# Sidechain by sidechain: a minibinder for a Nudix hydrolase

The target is a Nudix hydrolase domain-containing protein from the Patescibacteria group. The binding site is a largely hydrophobic stretch of β-strands, bordered by the target's N-terminal segment and by a polar loop that leads into a helix.

Target sequence: MNEDLFQLGIKALIVNSEGHILLLKVNKEMLKGFSGDPYWDIPGGRIHRGSTIEETLKREVKEETGITNITRTAPLAMVLSNIRIPRDGTDTGLILSVYTCRVEEPISVILSNEHTEFRWFESKEAGALLQIKYPKEFTEKISVLHISP

The starting minibinder has 71 residues: MTMNIHVLTKGGKLKSFRLDKFDYLVALAFIKGDPDSDDEDENKAVVKDFFKKFFKDNFPGAKVRISYSDD

The predicted pose of the binder on its target:
């Protein structure tokens, strides 16, 4: 009974040419077992077997945002999420591997039903909005993030 | 192959995480980016050291033990 299950996820921190960060507002109707207010998140998801990291990042980004033109990825941080995922009478921890992702203009966003809203935020506001799901050290890193083209 | 991680928190709770071979390779790629070595022992040591620090940072005062097992 001491084994704690966790999922490894990949997150794509998408940064546009202005240095703004794409965040997605989670659809609370898709959050079984979570009773809090909807929160903002970084695009991404679980890794499927048989895929490389780059293939997974591109697939998840396309599925959640419609963006298909990721030109460059780089690892940013691996974090333990503040949120545990409910699973059949128990829950699961989340370890999230976050990559910065540069995208080529023009950028058009089309959401899936997993999210209700998207917005491009300056780094400081993005860091503040991520505090529900992401640990403080990560959100502070995001708040001062500067990525050159 | 399976990477087994045991975290004994300061409060006395024992947490156990397991990474199968696929999860391990994903973590290795994150840590090393484009690894310039295919030395399996070196790669295992790198991933082990990373997760020891990761869990000690996330659970201050914890004791972290990591081992590899064959399935």
């Amino acid at each position: 009974m001491n084994e704690d299950l966790f999922q490894l996820g990949i997150k794509a921190l998408i940064v546009n040419s202005e240095g703004h960060i794409l965040l997605l507002k989670v659809n609370k109707e898709m959050l079984k077992g979570f009773s809090g207010d909807p929160y903002w998140d970084i695009p991404g998801g679980r890794i499927h077997r048989g895929s490389t990291i780059e293939e997974t990042l591109k697939r998840e980004v396309k599925e959640e945002t419609g963006i298909t033109n990721i030109t460059r990825t780089a690892p940013l941080a691996m974090v333990l999420s503040n949120i545990r995922i409910p699973r059949d009478g128990t829950d699961t921890g989340l370890i999230l591997s976050v990559y910065t992702c540069r995208v080529e203009e023009p950028i058009s966003v089309i959401l899936s039903n997993e999210h209700t809203e998207f917005r491009w935020f300056e780094s400081k506001e993005a860091g503040a909005l991520l505090q529900i799901k992401y640990p403080k050290e990560f959100t502070e890193k995001i708040s001062v993030l500067h990525i050159s083209p | 192959m399976t990477m087994n991680i045991h975290v004994l928190t300061k409060g006395g709770k024992l947490k156990s995480f397991r990474l199968d071979k696929f999860d391990y390779l994903v973590a290795l790629a994150f840590i090393k980016g484009d690894p310039d070595s295919d030395d399996e022992d070196e790669n295992k040591a790198v991933v082990k050291d990373f997760f020891k620090k990761f869990f000690k940072d996330n659970f201050p005062g914890a004791k972290v033990r990591i081992s590899y097992s064959d399935d």

In the starting model, the binder's second strand runs alongside target E3 and D4. Its first helix reaches from the target loop around R49 to the strands, and its second helix lays phenylalanines over target M78, V79, L80 and I95.

Every structure here is predicted, and every effect on binding is a computed judgment of the interface, not a measurement. Each step alters the running best and is compared with it.

## Step 1: A27→P

Putting proline in place of A27, in the binder's first helix, is expected to hurt. The alanine has no consistent contact with the target, yet the variant cannot be placed reliably. Proline lacks the backbone NH that a helix needs for hydrogen bonding, so it probably distorts the support for neighbouring interface residues.

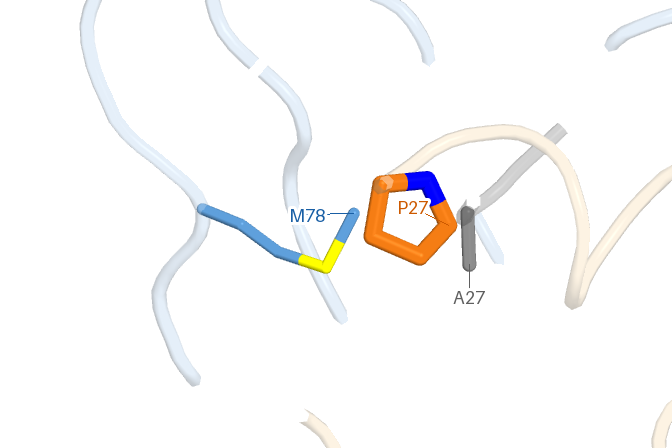
Binder A27→P near target M78, with the old side chain in gray, the new one in orange and the target in blue. Here and below, any dashes link polar atoms that lie close in one sampled model; the description keeps to bonds found in a majority of the models.

## Step 2: L19→Y and F55→H

With L19→Y in the second strand and F55→H in the second helix, predicted affinity falls sharply. Binder L19 has no regular partner, while F55 rests against target I95. The variant has no dependable binding mode. A polar histidine may suit that greasy spot poorly, or tyrosine may crowd the binder's fold; the two effects cannot be separated.

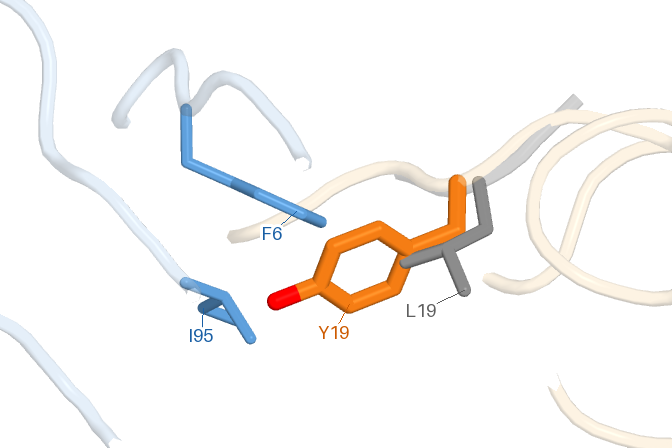
Binder L19→Y, overlaid on the earlier design's pose, with target F6 and I95.

## Step 3: A29→E

The first-helix substitution A29→E outperforms the starting design in silico. Alanine only grazes target I53, whereas glutamate settles against it. The likely benefit is reach, since glutamate's methylene groups can meet a hydrophobic neighbour while its charge stays in water. Binder F22 loses its contact with target H48, but E29 is carried forward.

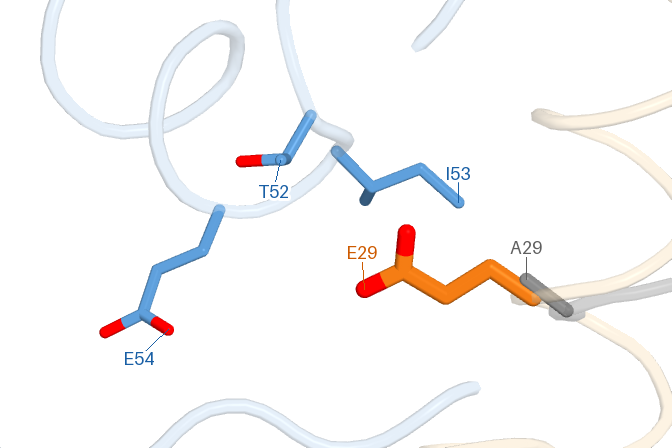
Binder A29→E beside target T52, I53 and E54.

## Step 4: F59→G

The modelled interaction gets much weaker with F59→G, in the loop after the second helix. The phenylalanine covers target L80, and without it the prediction finds no convincing complex. Glycine removes the whole side chain and loosens the backbone, and either could contribute.

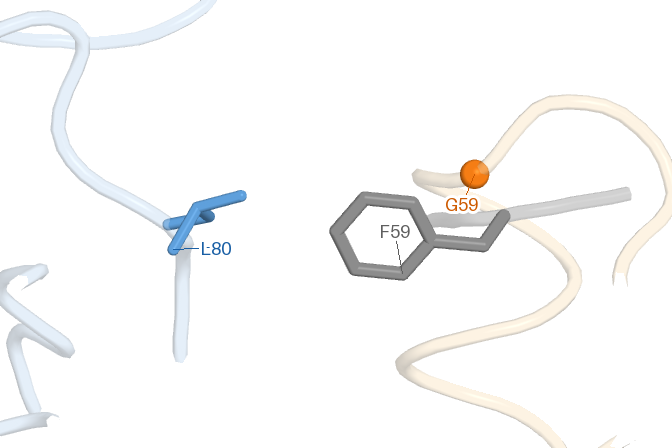
Binder F59→G next to target L80.

## Step 5: F51→V

F51→V, in the second helix, underperforms badly in silico. The original ring lies against target M78; with valine, the binder's placement becomes uncertain. Valine is shorter and less comfortable in a helix, so it plausibly leaves a gap in the binder's aromatic cluster.

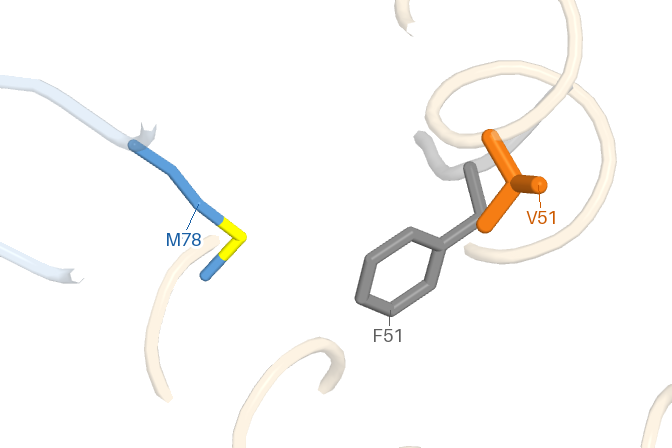
Binder F51→V next to target M78.

## Step 6: D23→E and F30→I

Predicted affinity falls when the first helix takes both D23→E and F30→I. In the running best, binder D23 sits against target L8, while E23 merely brushes F6, Q7 and L8. Binder F30 spans target P75, A77, M78 and Y99; I30 keeps M78 but otherwise shifts to I53 and S97.

A salt bridge from binder R18 to target E3, present at the start and since lost, returns without rescuing the pair. Losing the broad ring may be the cost, though neither substitution is tested alone.

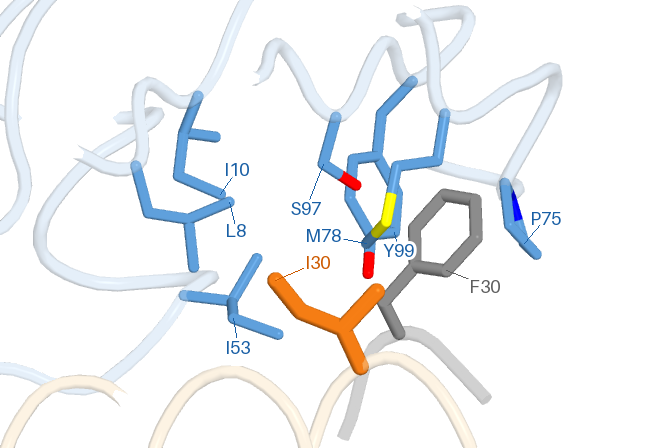
Binder F30→I among target L8, I10, I53, P75, M78, S97 and Y99.

## Step 7: F59→I

The loop substitution F59→I is expected to hurt. Isoleucine fails to maintain the phenylalanine's contact with target L80. The setback is smaller than with glycine, suggesting that hydrophobic bulk is worth something here but that the ring's reach matters too.

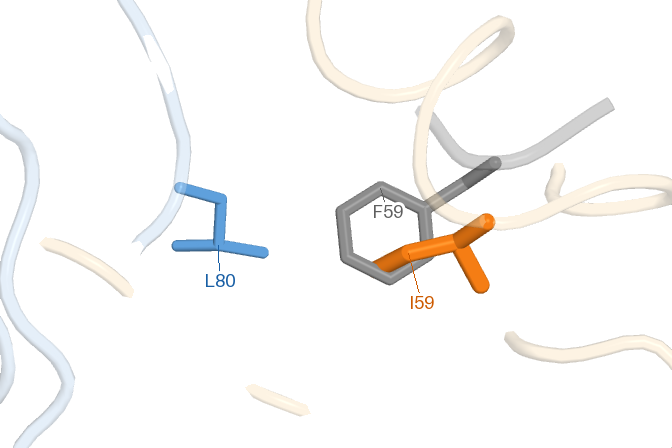
Binder F59→I next to target L80.

## Step 8: V26→I and F54→Y

Combining V26→I in the first helix with F54→Y in the second makes the modelled interaction far weaker. Binder V26 nestles among target L8, I47 and I53, and F54 lies across M78, V79, L80 and I95. The variant yields no trustworthy arrangement.

Both changes look conservative, but an extra methylene needs room and a buried hydroxyl needs a hydrogen-bond partner. Either could be responsible.

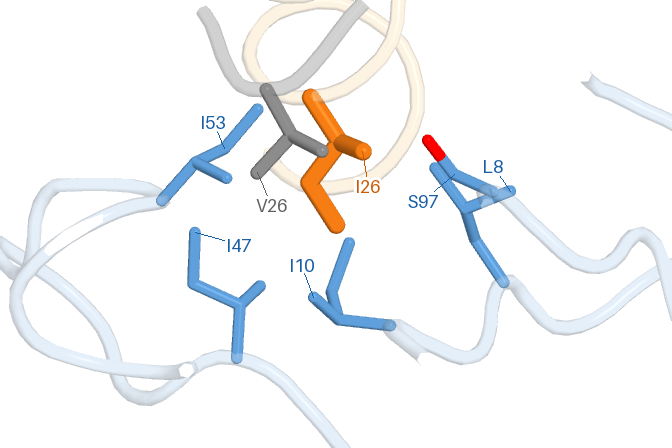
Binder V26→I among target L8, I10, I47, I53 and S97.

## Step 9: D23→Y and F51→V

Together, D23→Y and F51→V underperform the running best in silico. Binder Y23 keeps the contact with target L8, but V51 no longer holds M78. Elsewhere, binder S16 gains a backbone hydrogen bond to target N2, and binder V26 loses target I47.

The drop is milder than for F51→V alone, so the tyrosine seems to compensate in part, perhaps by suiting its hydrophobic surroundings better than aspartate.

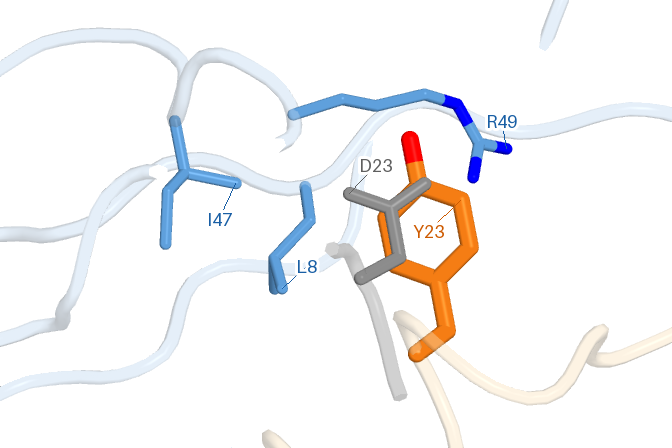
Binder D23→Y with target L8, I47 and R49.

## Step 10: F54→S

Predicted affinity falls steeply with F54→S. This second-helix ring covers target M78, V79, L80 and I95, and the serine variant has no well-defined position on the target. A small polar side chain presumably cannot fill the middle of this hydrophobic patch.

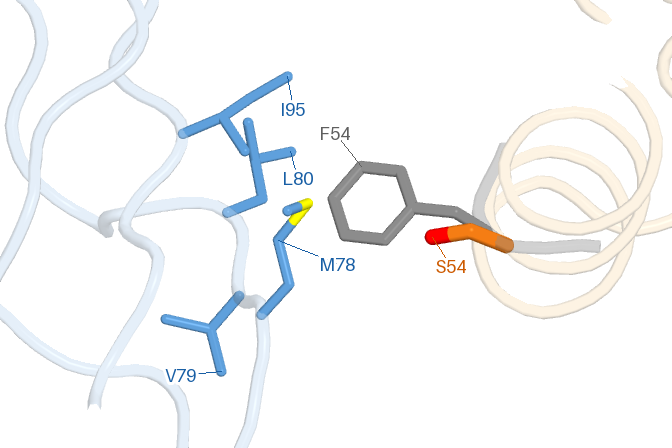
Binder F54→S, overlaid on the earlier design's pose, with target M78, V79, L80 and I95.

## Step 11: S16→A

In the second strand, S16→A is expected to help. Serine makes a backbone hydrogen bond with target D4. Alanine keeps it, adds another to the backbone of target F6 and leans against E3, while binder R18 regains its salt bridge to E3.

Because the added hydrogen bond joins main chains, the side chain probably acts indirectly, letting the strands pair more closely. A16 joins E29 in the running best.

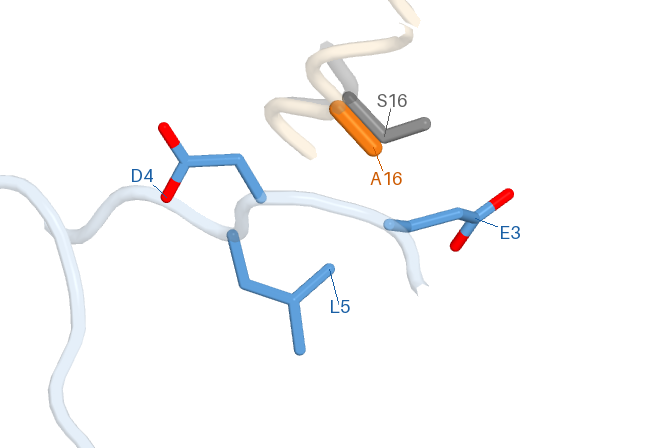
Binder S16→A alongside target E3, D4 and L5.

## Step 12: V26→H

The modelled interaction gets stronger with V26→H in the first helix. Histidine retains valine's contacts with target L8, I47 and I53, extends to I10 and hydrogen-bonds to S97. A flat ring with polar nitrogens appears to suit a hydrophobic pocket that also offers a polar partner. H26 is kept.

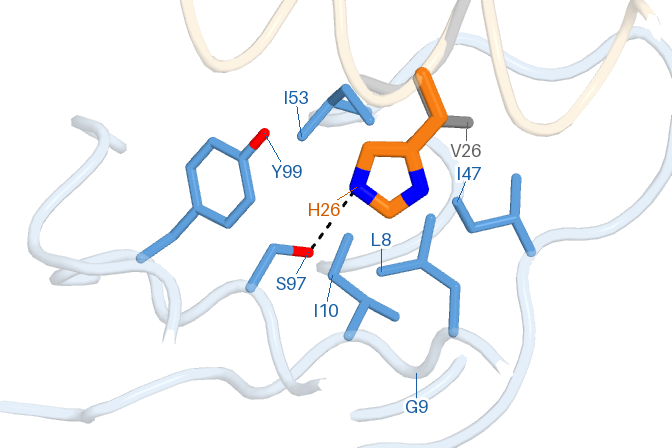
Binder V26→H among target L8, G9, I10, I47, I53, S97 and Y99.

## Step 13: G11→D

G11→D leaves predicted affinity about where it was. Neither residue at this binder loop position engages the target consistently, which fits the neutral result. The running best retains glycine.

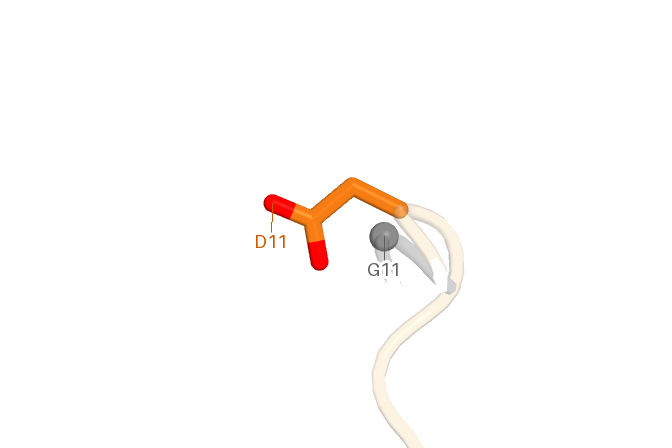
Binder G11→D, with no target residue close enough to draw.

## Step 14: L14→R and D23→L

Predicted affinity rises with L14→R in the second strand and D23→L in the first helix. Binder R14 preserves the backbone hydrogen bond to target D4 and adds contact with M1. Binder position 23 moves from target L8 to I47 and R49, and binder H6 picks up a hydrogen bond to target E3.

Arginine may suit the target's acidic N-terminus, and leucine may suit target I47 and the aliphatic stem of R49. The credit cannot be divided, and both are carried forward.

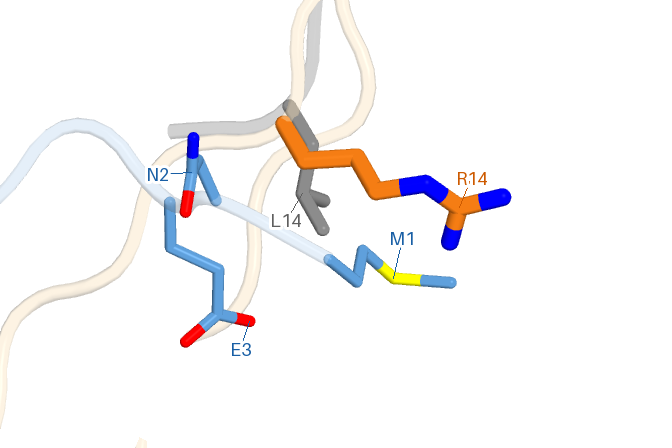
Binder L14→R beside target M1, N2 and E3.

## Step 15: F22→H and F50→H

With F22→H in the first helix and F50→H in the second, the design performs about as well in silico as the running best. Binder F22 lies along the target loop from I47 to S51, while H22 touches only R49. Binder H50 meets target M78 as phenylalanine did.

The shrinking loop contact does not explain the level outcome, though both positions seem to tolerate a more polar ring. Neither substitution is kept.

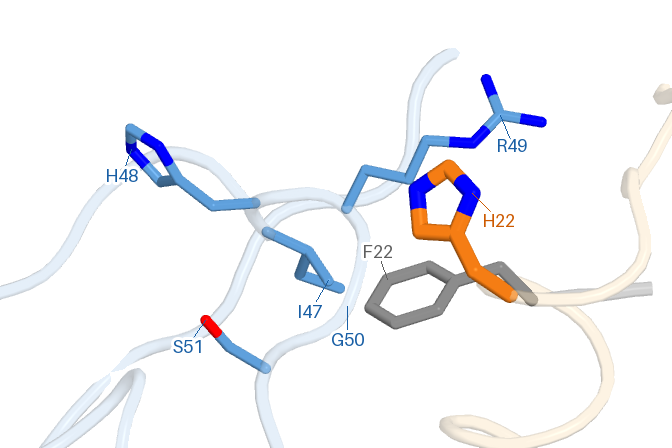
Binder F22→H with target I47, H48, R49, G50 and S51.

## Step 16: F22→H

On its own, F22→H leaves the modelled interaction essentially unchanged. Histidine covers less of the target loop than phenylalanine, touching I47, H48 and R49, but it hydrogen-bonds to the backbone of H48 and G50. Meanwhile binder D20 loses its salt bridge with target R49. Gains and losses may cancel, and F22 stays.

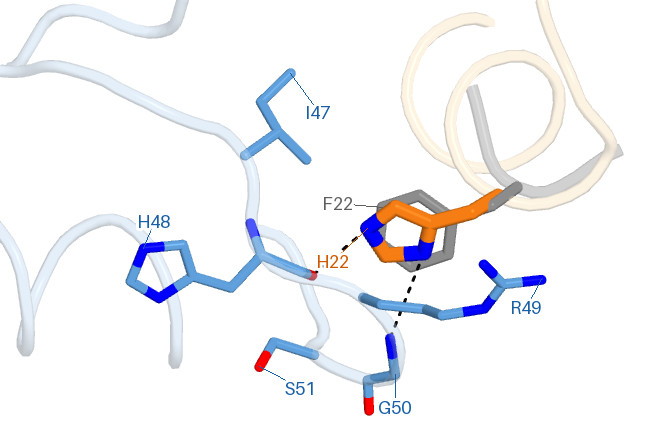
Binder F22→H beside target residues I47 through S51.

## The final design

The best design overall comes from step 14 and carries L14→R, S16→A, D23→L, V26→H and A29→E. It far outperforms the start in silico, and its interface is predicted with confidence.

Final sequence: MTMNIHVLTKGGKRKAFRLDKFLYLHALEFIKGDPDSDDEDENKAVVKDFFKKFFKDNFPGAKVRISYSDD

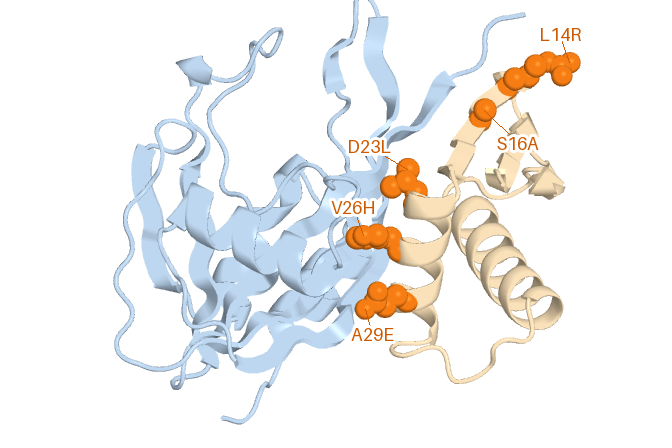
The final complex, with the target in pale blue, the binder in pale orange and side chains that differ from the start as orange spheres.

## What this target wants from a binder

The predictions favor large aromatic side chains over target M78, V79, L80 and I95. The evidence is clearest for binder F51, F54 and F59, where single substitutions lower predicted affinity. Binder F30 and F55 also look worth keeping, although they are changed only in pairs.

Along the target's N-terminal segment, the models favor backbone pairing with D4 and F6, helped by a small alanine at binder position 16. Binder K15 and R18 supply positive charges for target D4 and E3.

On the first helix, they favor a side chain at position 29 long enough to reach target I53, and histidine at 26 for both packing and hydrogen bonding. That histidine's partner shifts from target S97 to the S51 backbone in the final model, so the exact bond is uncertain. Hydrophobic L23 is favored together with R14 on the binder's strand, and binder positions 22 and 50 accept phenylalanine or histidine.

The predictions argue against proline within the first helix and against shrinking the central phenylalanines, even to other hydrophobic residues. More tentatively, they warn against adding polar groups at binder positions 54 and 55.